User: What surface does the binder cover on this cyclic nucleotide-binding domain protein from Bacteroidota?

The target sequence is: MIQTNHALLQLFNDILPAAGGAITMRQFDAGQRFIFQEQEMLQVYIIRSGVVKPLITEENGKEYILEFLGEGEMLGEVEAIRGTKTVCSVDAVTPVSLYAMGVGQFHYFLQTIPAFNNLVMRLLATRVANSSVKMARQQLYTMAALLPQLQKMLAAQQIAFTKQDLAGYMGISVRSLNRILKENAG

The starting binder is: SKKLSFVEFHEEAAKAVEEGDSEGIRKLISEFKNYDPKKNFFFKFLIKQLETLKTFLEFFFKR

Co-folded model of the target and the binder:
Amino acid sequence: MIQTNHALLQLFNDILPAAGGAITMRQFDAGQRFIFQEQEMLQVYIIRSGVVKPLITEENGKEYILEFLGEGEMLGEVEAIRGTKTVCSVDAVTPVSLYAMGVGQFHYFLQTIPAFNNLVMRLLATRVANSSVKMARQQLYTMAALLPQLQKMLAAQQIAFTKQDLAGYMGISVRSLNRILKENAG
Amino acid sequence: SKKLSFVEFHEEAAKAVEEGDSEGIRKLISEFKNYDPKKNFFFKFLIKQLETLKTFLEFFFKR
């Protein structure tokens, strides 16, 4: 499921005219990595359009895709709130357009705009909820049972995800994914 | 001590967020660390998400 936050995007669009030059625009091509794990994060992004995938790459090159994020979702807010380096890399799945603000501006909005504060709090809570549902499903079902459910959810999004994306989201190897695809086909 | 199911976890987290209860989030983090579901890579990411929410509540709700 691609996570979106249209309420946050709408609010941000409403405050943008008064923000002056504090908010800039960024664009990235499909397939482009624009946030690299374990680096300083000096900006917070809000997705205007497109889809991104936050992911962690292990030493052996294996990727774990944490989620798929679309319009209105944020990037860099974890680092801005916690004061830490990036936890994950982020790749554009489609062409993307982002609002960008500095960490200081992000904190200023949190302190001065109650609606923004509330929506960011709800975004964080929703992220926790979605992650724990994902973990609960992985404890209740085999990967062979989970794969059709995931494919159905992703097909509804009208975006072609690669086998690498599916395997990374499930936390398995492409080899294991290919075996399950063979077994499920009969 | 009792283990929370992931459903009960969602309910507890939602309540703590609504009430601005950073202590409640701290307790949930402690519960999950003791649970230790070693078979799921995504567990450590969930803990970081809980820590982020706890920090947010501490800064802005002072609970």

Expert: It covers a largely nonpolar face of the target helix running from N117 to Q139, together with neighboring patches around Y64 and L66 and around I81 and R82. The binder's third helix makes most of the contacts, with its first helix alongside. All structures and outcomes here are computed, not measured, and real binding may differ.

User: What does V7E/F42Y do to the starting binder?

Expert: This variant is predicted to bind more weakly, so neither swap is kept. Position 7, in the first helix, stays clear of the target. Binder F42, in the third helix, nestles among target Y64, L66, K134, M170 and G171. Tyrosine hydrogen-bonds to the backbone of I65 and Y169 but leaves Y64, M170 and G171. Either swap could be responsible.

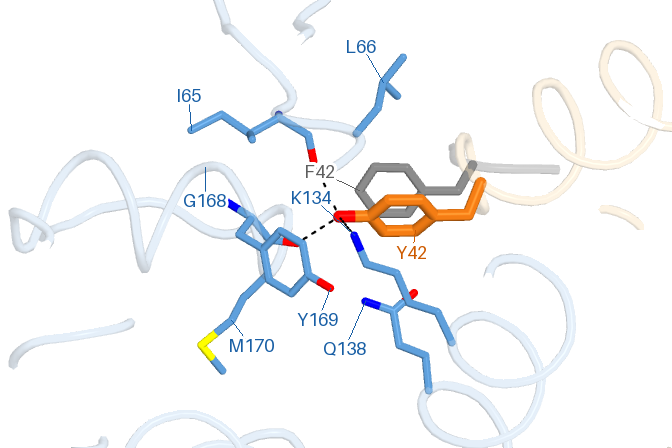
F42Y, with the old side chain gray, the new one orange, and target residues including I65, L66, K134 and Y169 blue. Here and below, any dashes link polar atoms that lie close in one sampled model; only those that persist from model to model count as bonds in the text.

User: And A14V/F42Y?

Expert: Predicted affinity decreases, and the starting design stays. In the first helix, V14 grazes target A129, which alanine does not reach. Y42 hydrogen-bonds to the backbone of target G168 and Y169 and again loses M170 and G171, perhaps because accommodating the hydroxyl shifts the ring.

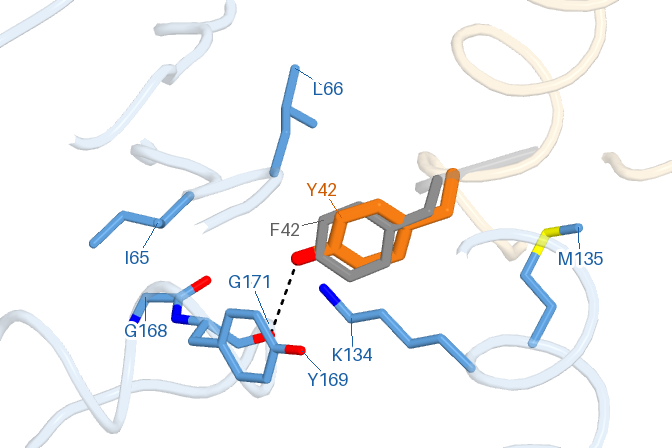
F42Y near target L66, K134, G168 and Y169.

User: What about A14V/L46F?

Expert: It is a better predicted binder and becomes the best design so far. Binder L46, in the third helix, lies against target V128, S131 and M135. Phenylalanine keeps these and adds S132, while binder F60 gains contacts with target I81, H107 and N117. V14 has no consistent contact here. The broader ring plausibly covers the target helix better, though the swaps' contributions cannot be separated.

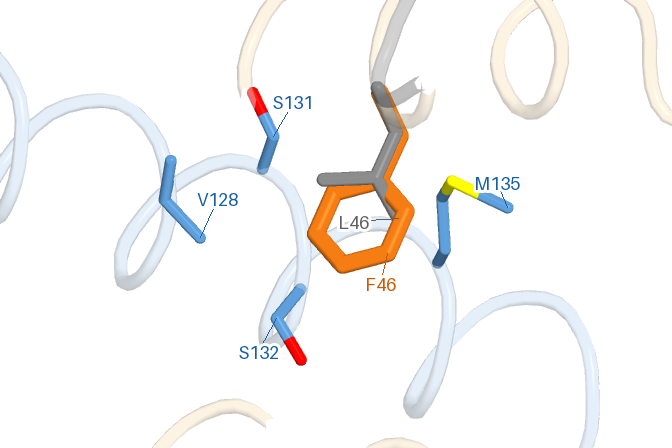
L46F against target V128, S131, S132 and M135.

User: With those swaps in place, what does Q49L do?

Expert: The variant is predicted to bind much more weakly and is dropped. Binder Q49, in the third helix, hydrogen-bonds to target S131. Leucine touches R127 and V128 but cannot make that bond, and F60 loses its new contacts. This suggests that a polar partner for S131 matters more than extra nonpolar surface.

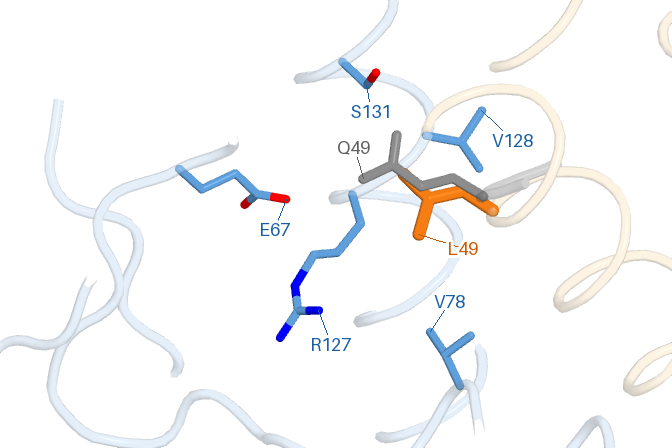
Q49L beside target R127, V128 and S131.

User: How does V7E fare alone on the best design so far?

Expert: Predicted affinity decreases sharply, so V7 stays. Neither valine nor glutamate holds a contact with the target, and only small shifts appear elsewhere, such as binder H10 no longer resting against target S132. The contacts do not explain a loss this large.

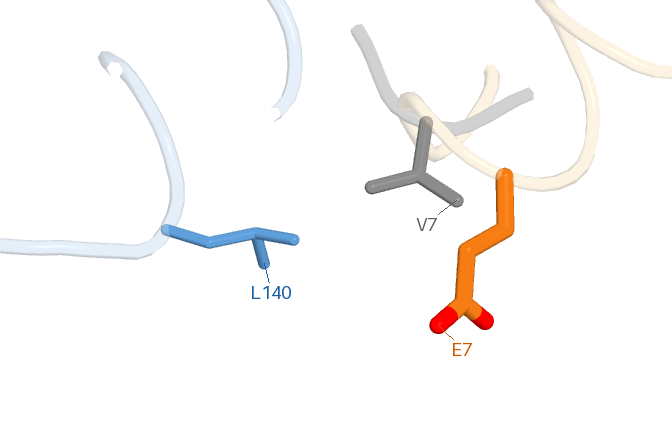
V7E, shown with target L140.

User: What happens with K38N/F42L?

Expert: This is a poorer predicted binder and is set aside. Binder K38, in a loop, touches target Q139, a contact that asparagine loses. L42 keeps target K134 and M135 but gives up Y64, L66, M170 and G171. Leucine may fill the pocket too sparsely, although both swaps remove contacts.

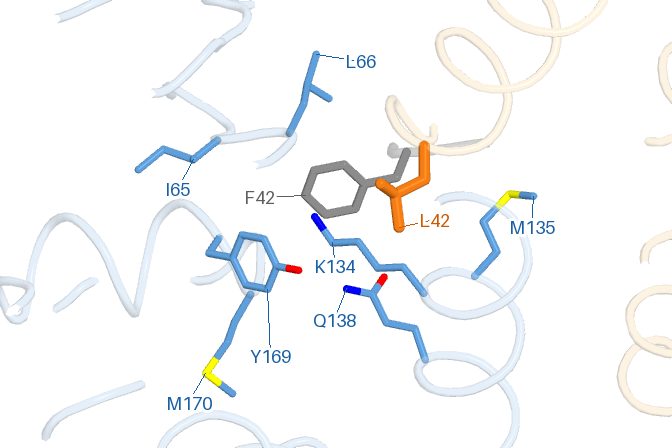
F42L among target L66, K134, M135 and M170.

User: And L50W/F56E?

Expert: It is predicted to bind far more weakly and is discarded. Both positions are in the third helix, where L50 meets target V128 and F56 sits among target I81, L110, N117, V120, M121 and L124. The variant cannot be placed reliably on the target, so its contacts are unknown. A charge in that greasy pocket is probably costly, and tryptophan may also crowd V128.

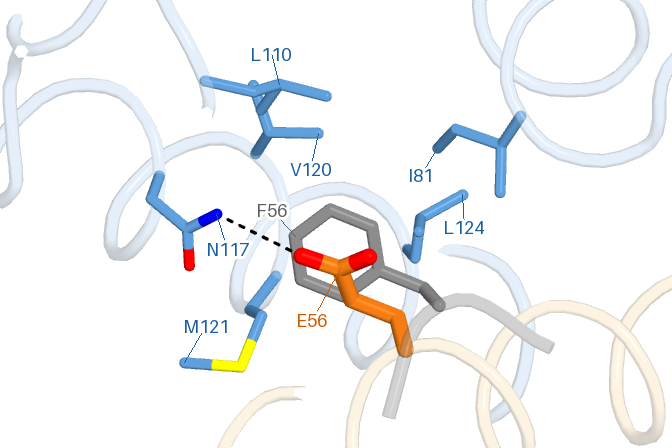
F56E at the site lined by target I81, L110, V120, M121 and L124.

User: What does F41R/E51A do?

Expert: Predicted affinity decreases greatly, and neither third-helix swap is kept. Binder F41 lies across target I56, E58 and Y64. Arginine keeps Y64 and hydrogen-bonds to the backbone of G171, but leaves I56 and E58. Binder E51 forms a salt bridge with target R82, which alanine only brushes. Losing the aromatic cover, the charge pair or both could account for the drop.

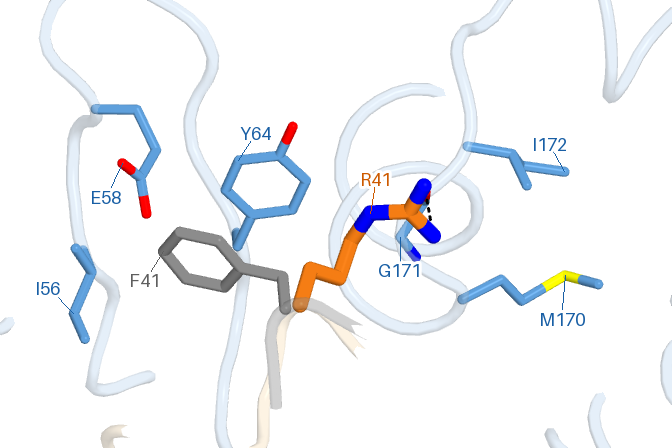
F41R near target I56, E58, Y64 and G171.

User: How about F45Y?

Expert: The variant is predicted to bind more weakly, so F45 remains. This third-helix ring touches target L66 and V87. Tyrosine keeps L66 and hydrogen-bonds to E67, but loses V87. The new bond may not repay the cost of taking the hydroxyl and carboxylate out of water.

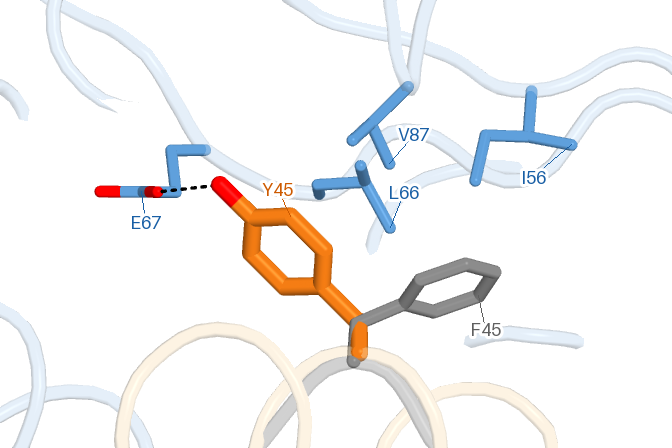
F45Y beside target L66, E67 and V87.

User: And F43H?

Expert: Predicted affinity is about the same, and the best design so far keeps F43. Both rings rest against target M135 from the start of the third helix. That contact apparently tolerates a smaller, more polar ring.

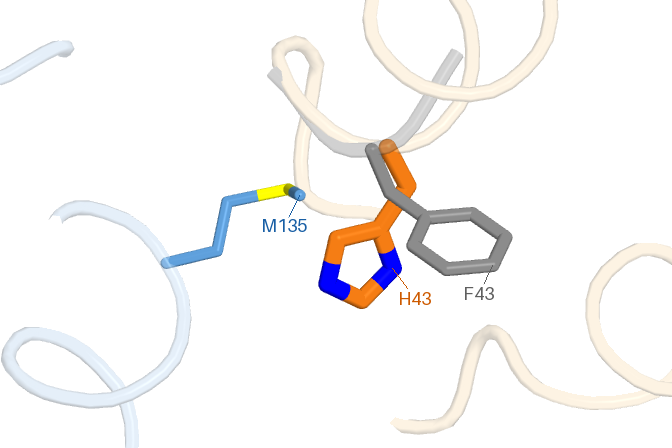
F43H next to target M135.

User: What comes of N40P/F46Q?

Expert: It is a much poorer predicted binder and is not kept. Binder N40, in the loop before the third helix, hydrogen-bonds to target Q138, and proline loses that link. Q46 hydrogen-bonds to target S131 and S132 and still meets M135, but leaves V128. Polar bonds may be a poor substitute for the ring, though proline could also disturb the loop.

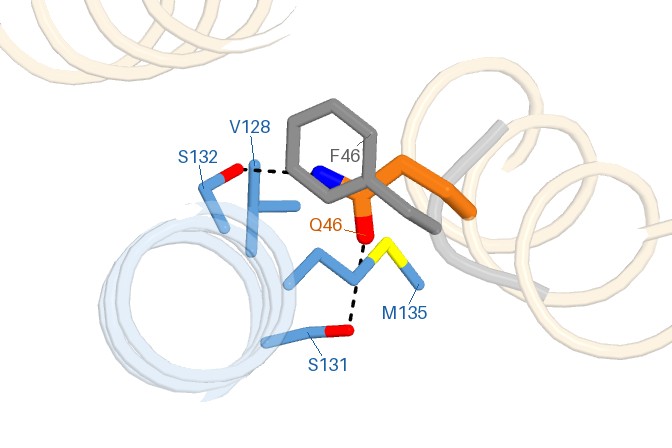
F46Q against target V128, S131, S132 and M135.

User: What about V17D/E51F?

Expert: This variant is predicted to bind much more weakly, so it is dropped. Binder V17, in the first helix, contacts target A125 and V128, while E51 pairs with target R82. No trustworthy arrangement of the complex emerges after the swaps. Aspartate would bring a charge to a nonpolar patch, and phenylalanine cannot form the salt bridge, so either may contribute.

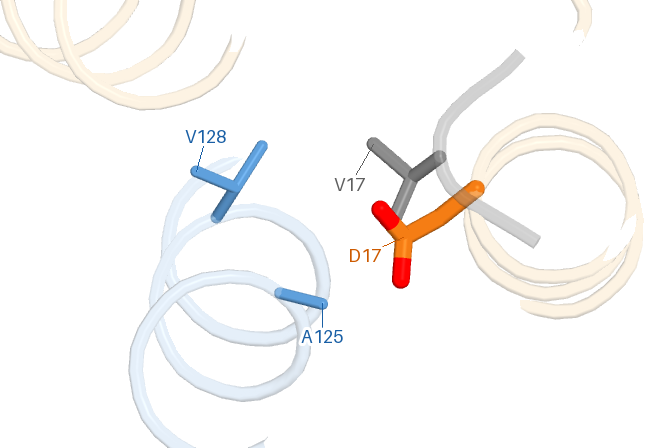
V17D, shown with target A125 and V128.

User: How does F42W/K48A fare?

Expert: Predicted affinity decreases steeply, and both swaps are left behind. W42 reaches target I65 and Y169 but loses M135, M170 and G171. In the third helix, A48 keeps lysine's contact with target V87 and removes a positive charge near target R82. That should ease repulsion, so the bulky tryptophan is the likelier cause, though it is not isolated.

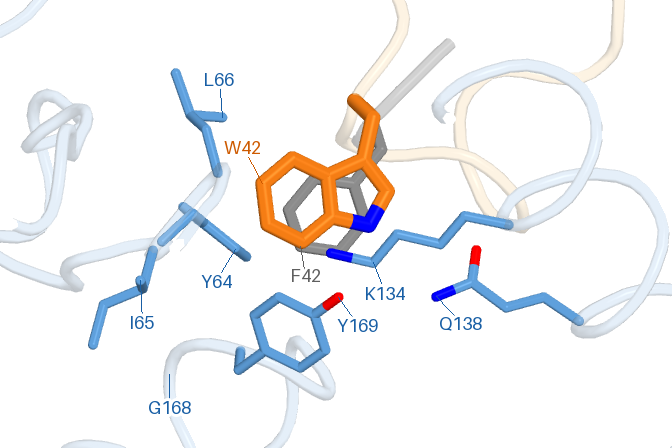
F42W among target Y64, I65, L66, K134 and Y169.

User: What does L53A do?

Expert: The variant is predicted to bind much more tightly and becomes the best design so far. Binder L53, midway along the third helix, presses against target L124, which alanine only skims. Meanwhile binder L57 gains target M121, and E51 adds close contact to its salt bridge with R82, although H10 loses its hydrogen bond to target S132. A smaller side chain may let the helix settle more snugly.

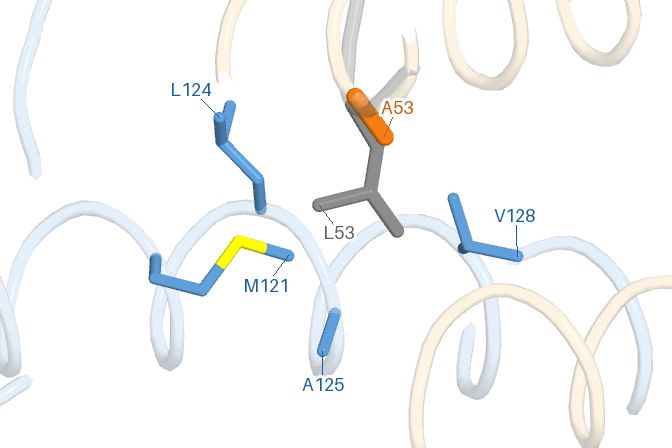
L53A facing target M121, L124, A125 and V128.

User: With A53 in place, what about F42Y/F61L?

Expert: It is a poorer predicted binder, so neither swap is adopted. In the binder's final loop, L61 touches target M121 just as phenylalanine does. Y42 hydrogen-bonds to the backbone of target Y169 and meets Q138, but loses Y64, M135, M170 and G171. The contacts point toward the tyrosine, without clearing L61.

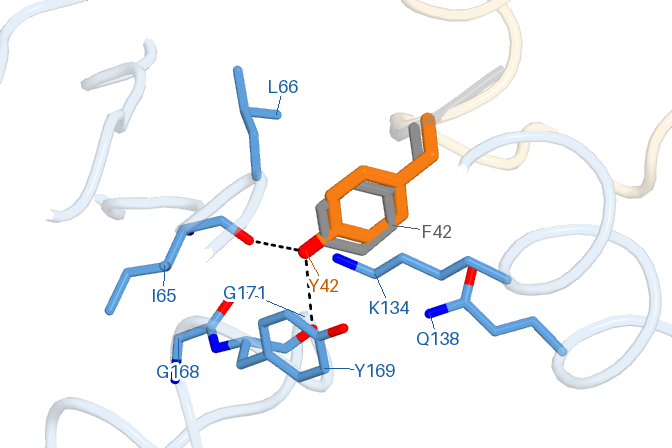
F42Y near target L66, K134, Q138 and Y169.

User: And Y35Q/F45Y?

Expert: Predicted affinity decreases, leaving the best design so far unchanged. Binder loop position 35 has no lasting target contact with either side chain. Y45 again keeps target L66 and hydrogen-bonds to E67, while the bonds from binder N40 to target Q138 and from Q49 to S131 disappear. This agrees with F45Y alone, though Y35Q may contribute.

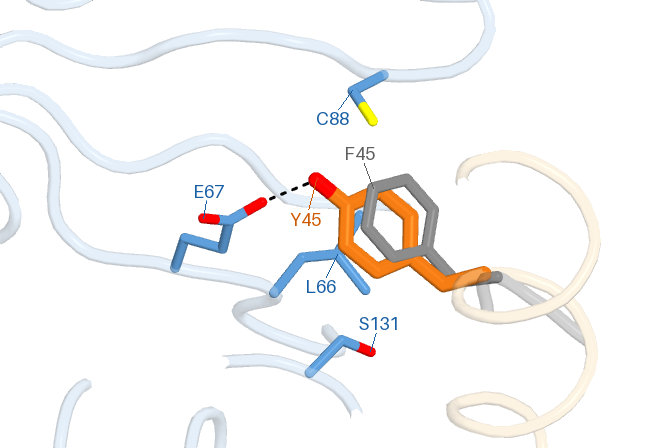
F45Y beside target L66 and E67.

User: What happens with T52A?

Expert: The variant is predicted to bind far more weakly, so T52 stays. This third-helix threonine fits among target V78, I81, R82 and L124. Alanine keeps only V78 and R82, and binder F60 loses target I81, H107 and N117. Threonine's branched side chain probably fills a hollow that alanine leaves partly empty.

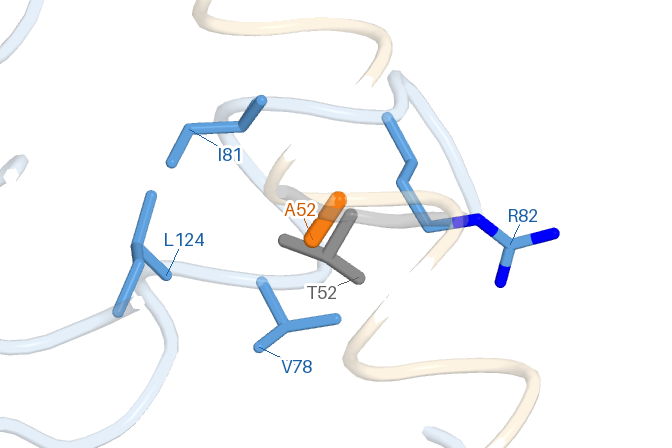
T52A among target V78, I81, R82 and L124.

User: Which design is best overall?

Expert: The one carrying A14V/L46F/L53A, which is predicted to bind much more tightly than the start, with a confidently modelled interface.

Its sequence is: SKKLSFVEFHEEAVKAVEEGDSEGIRKLISEFKNYDPKKNFFFKFFIKQLETAKTFLEFFFKR

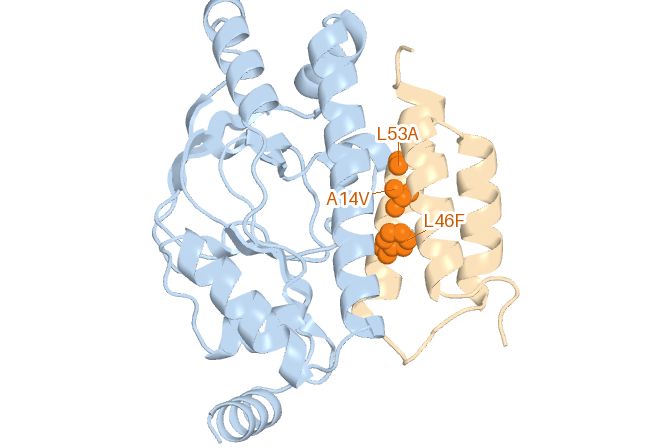
The final complex, with the target pale blue, the binder pale orange, and side chains that differ from the start as orange spheres.

User: What does this target want from a binder?

Expert: The predictions favor a third helix rich in phenylalanine. Binder F41 and F42 cover the region around target Y64, F45 meets L66, F46 lies along the helix from V128 to M135, and F56 fills the pocket around I81 and M121. From the first helix, V14 and V17 add small nonpolar contacts near target V128. Much of this evidence comes from paired swaps, so individual contributions are uncertain.

Size seems to matter locally, with alanine favored at binder position 53 but threonine at 52, while 43 tolerates histidine. Among the polar contacts, binder Q49 with target S131 has the most direct support, and the pairs of E51 with R82 and N40 with Q138 also look worth keeping.

The predictions disfavor tyrosine at binder position 45 and glutamate at 7. Every variant that replaces F42, or puts a charge at 17, 41 or 56, is also a poorer predicted binder, although each carries a second swap. Here, a new hydrogen bond is not expected to make up for lost nonpolar fit.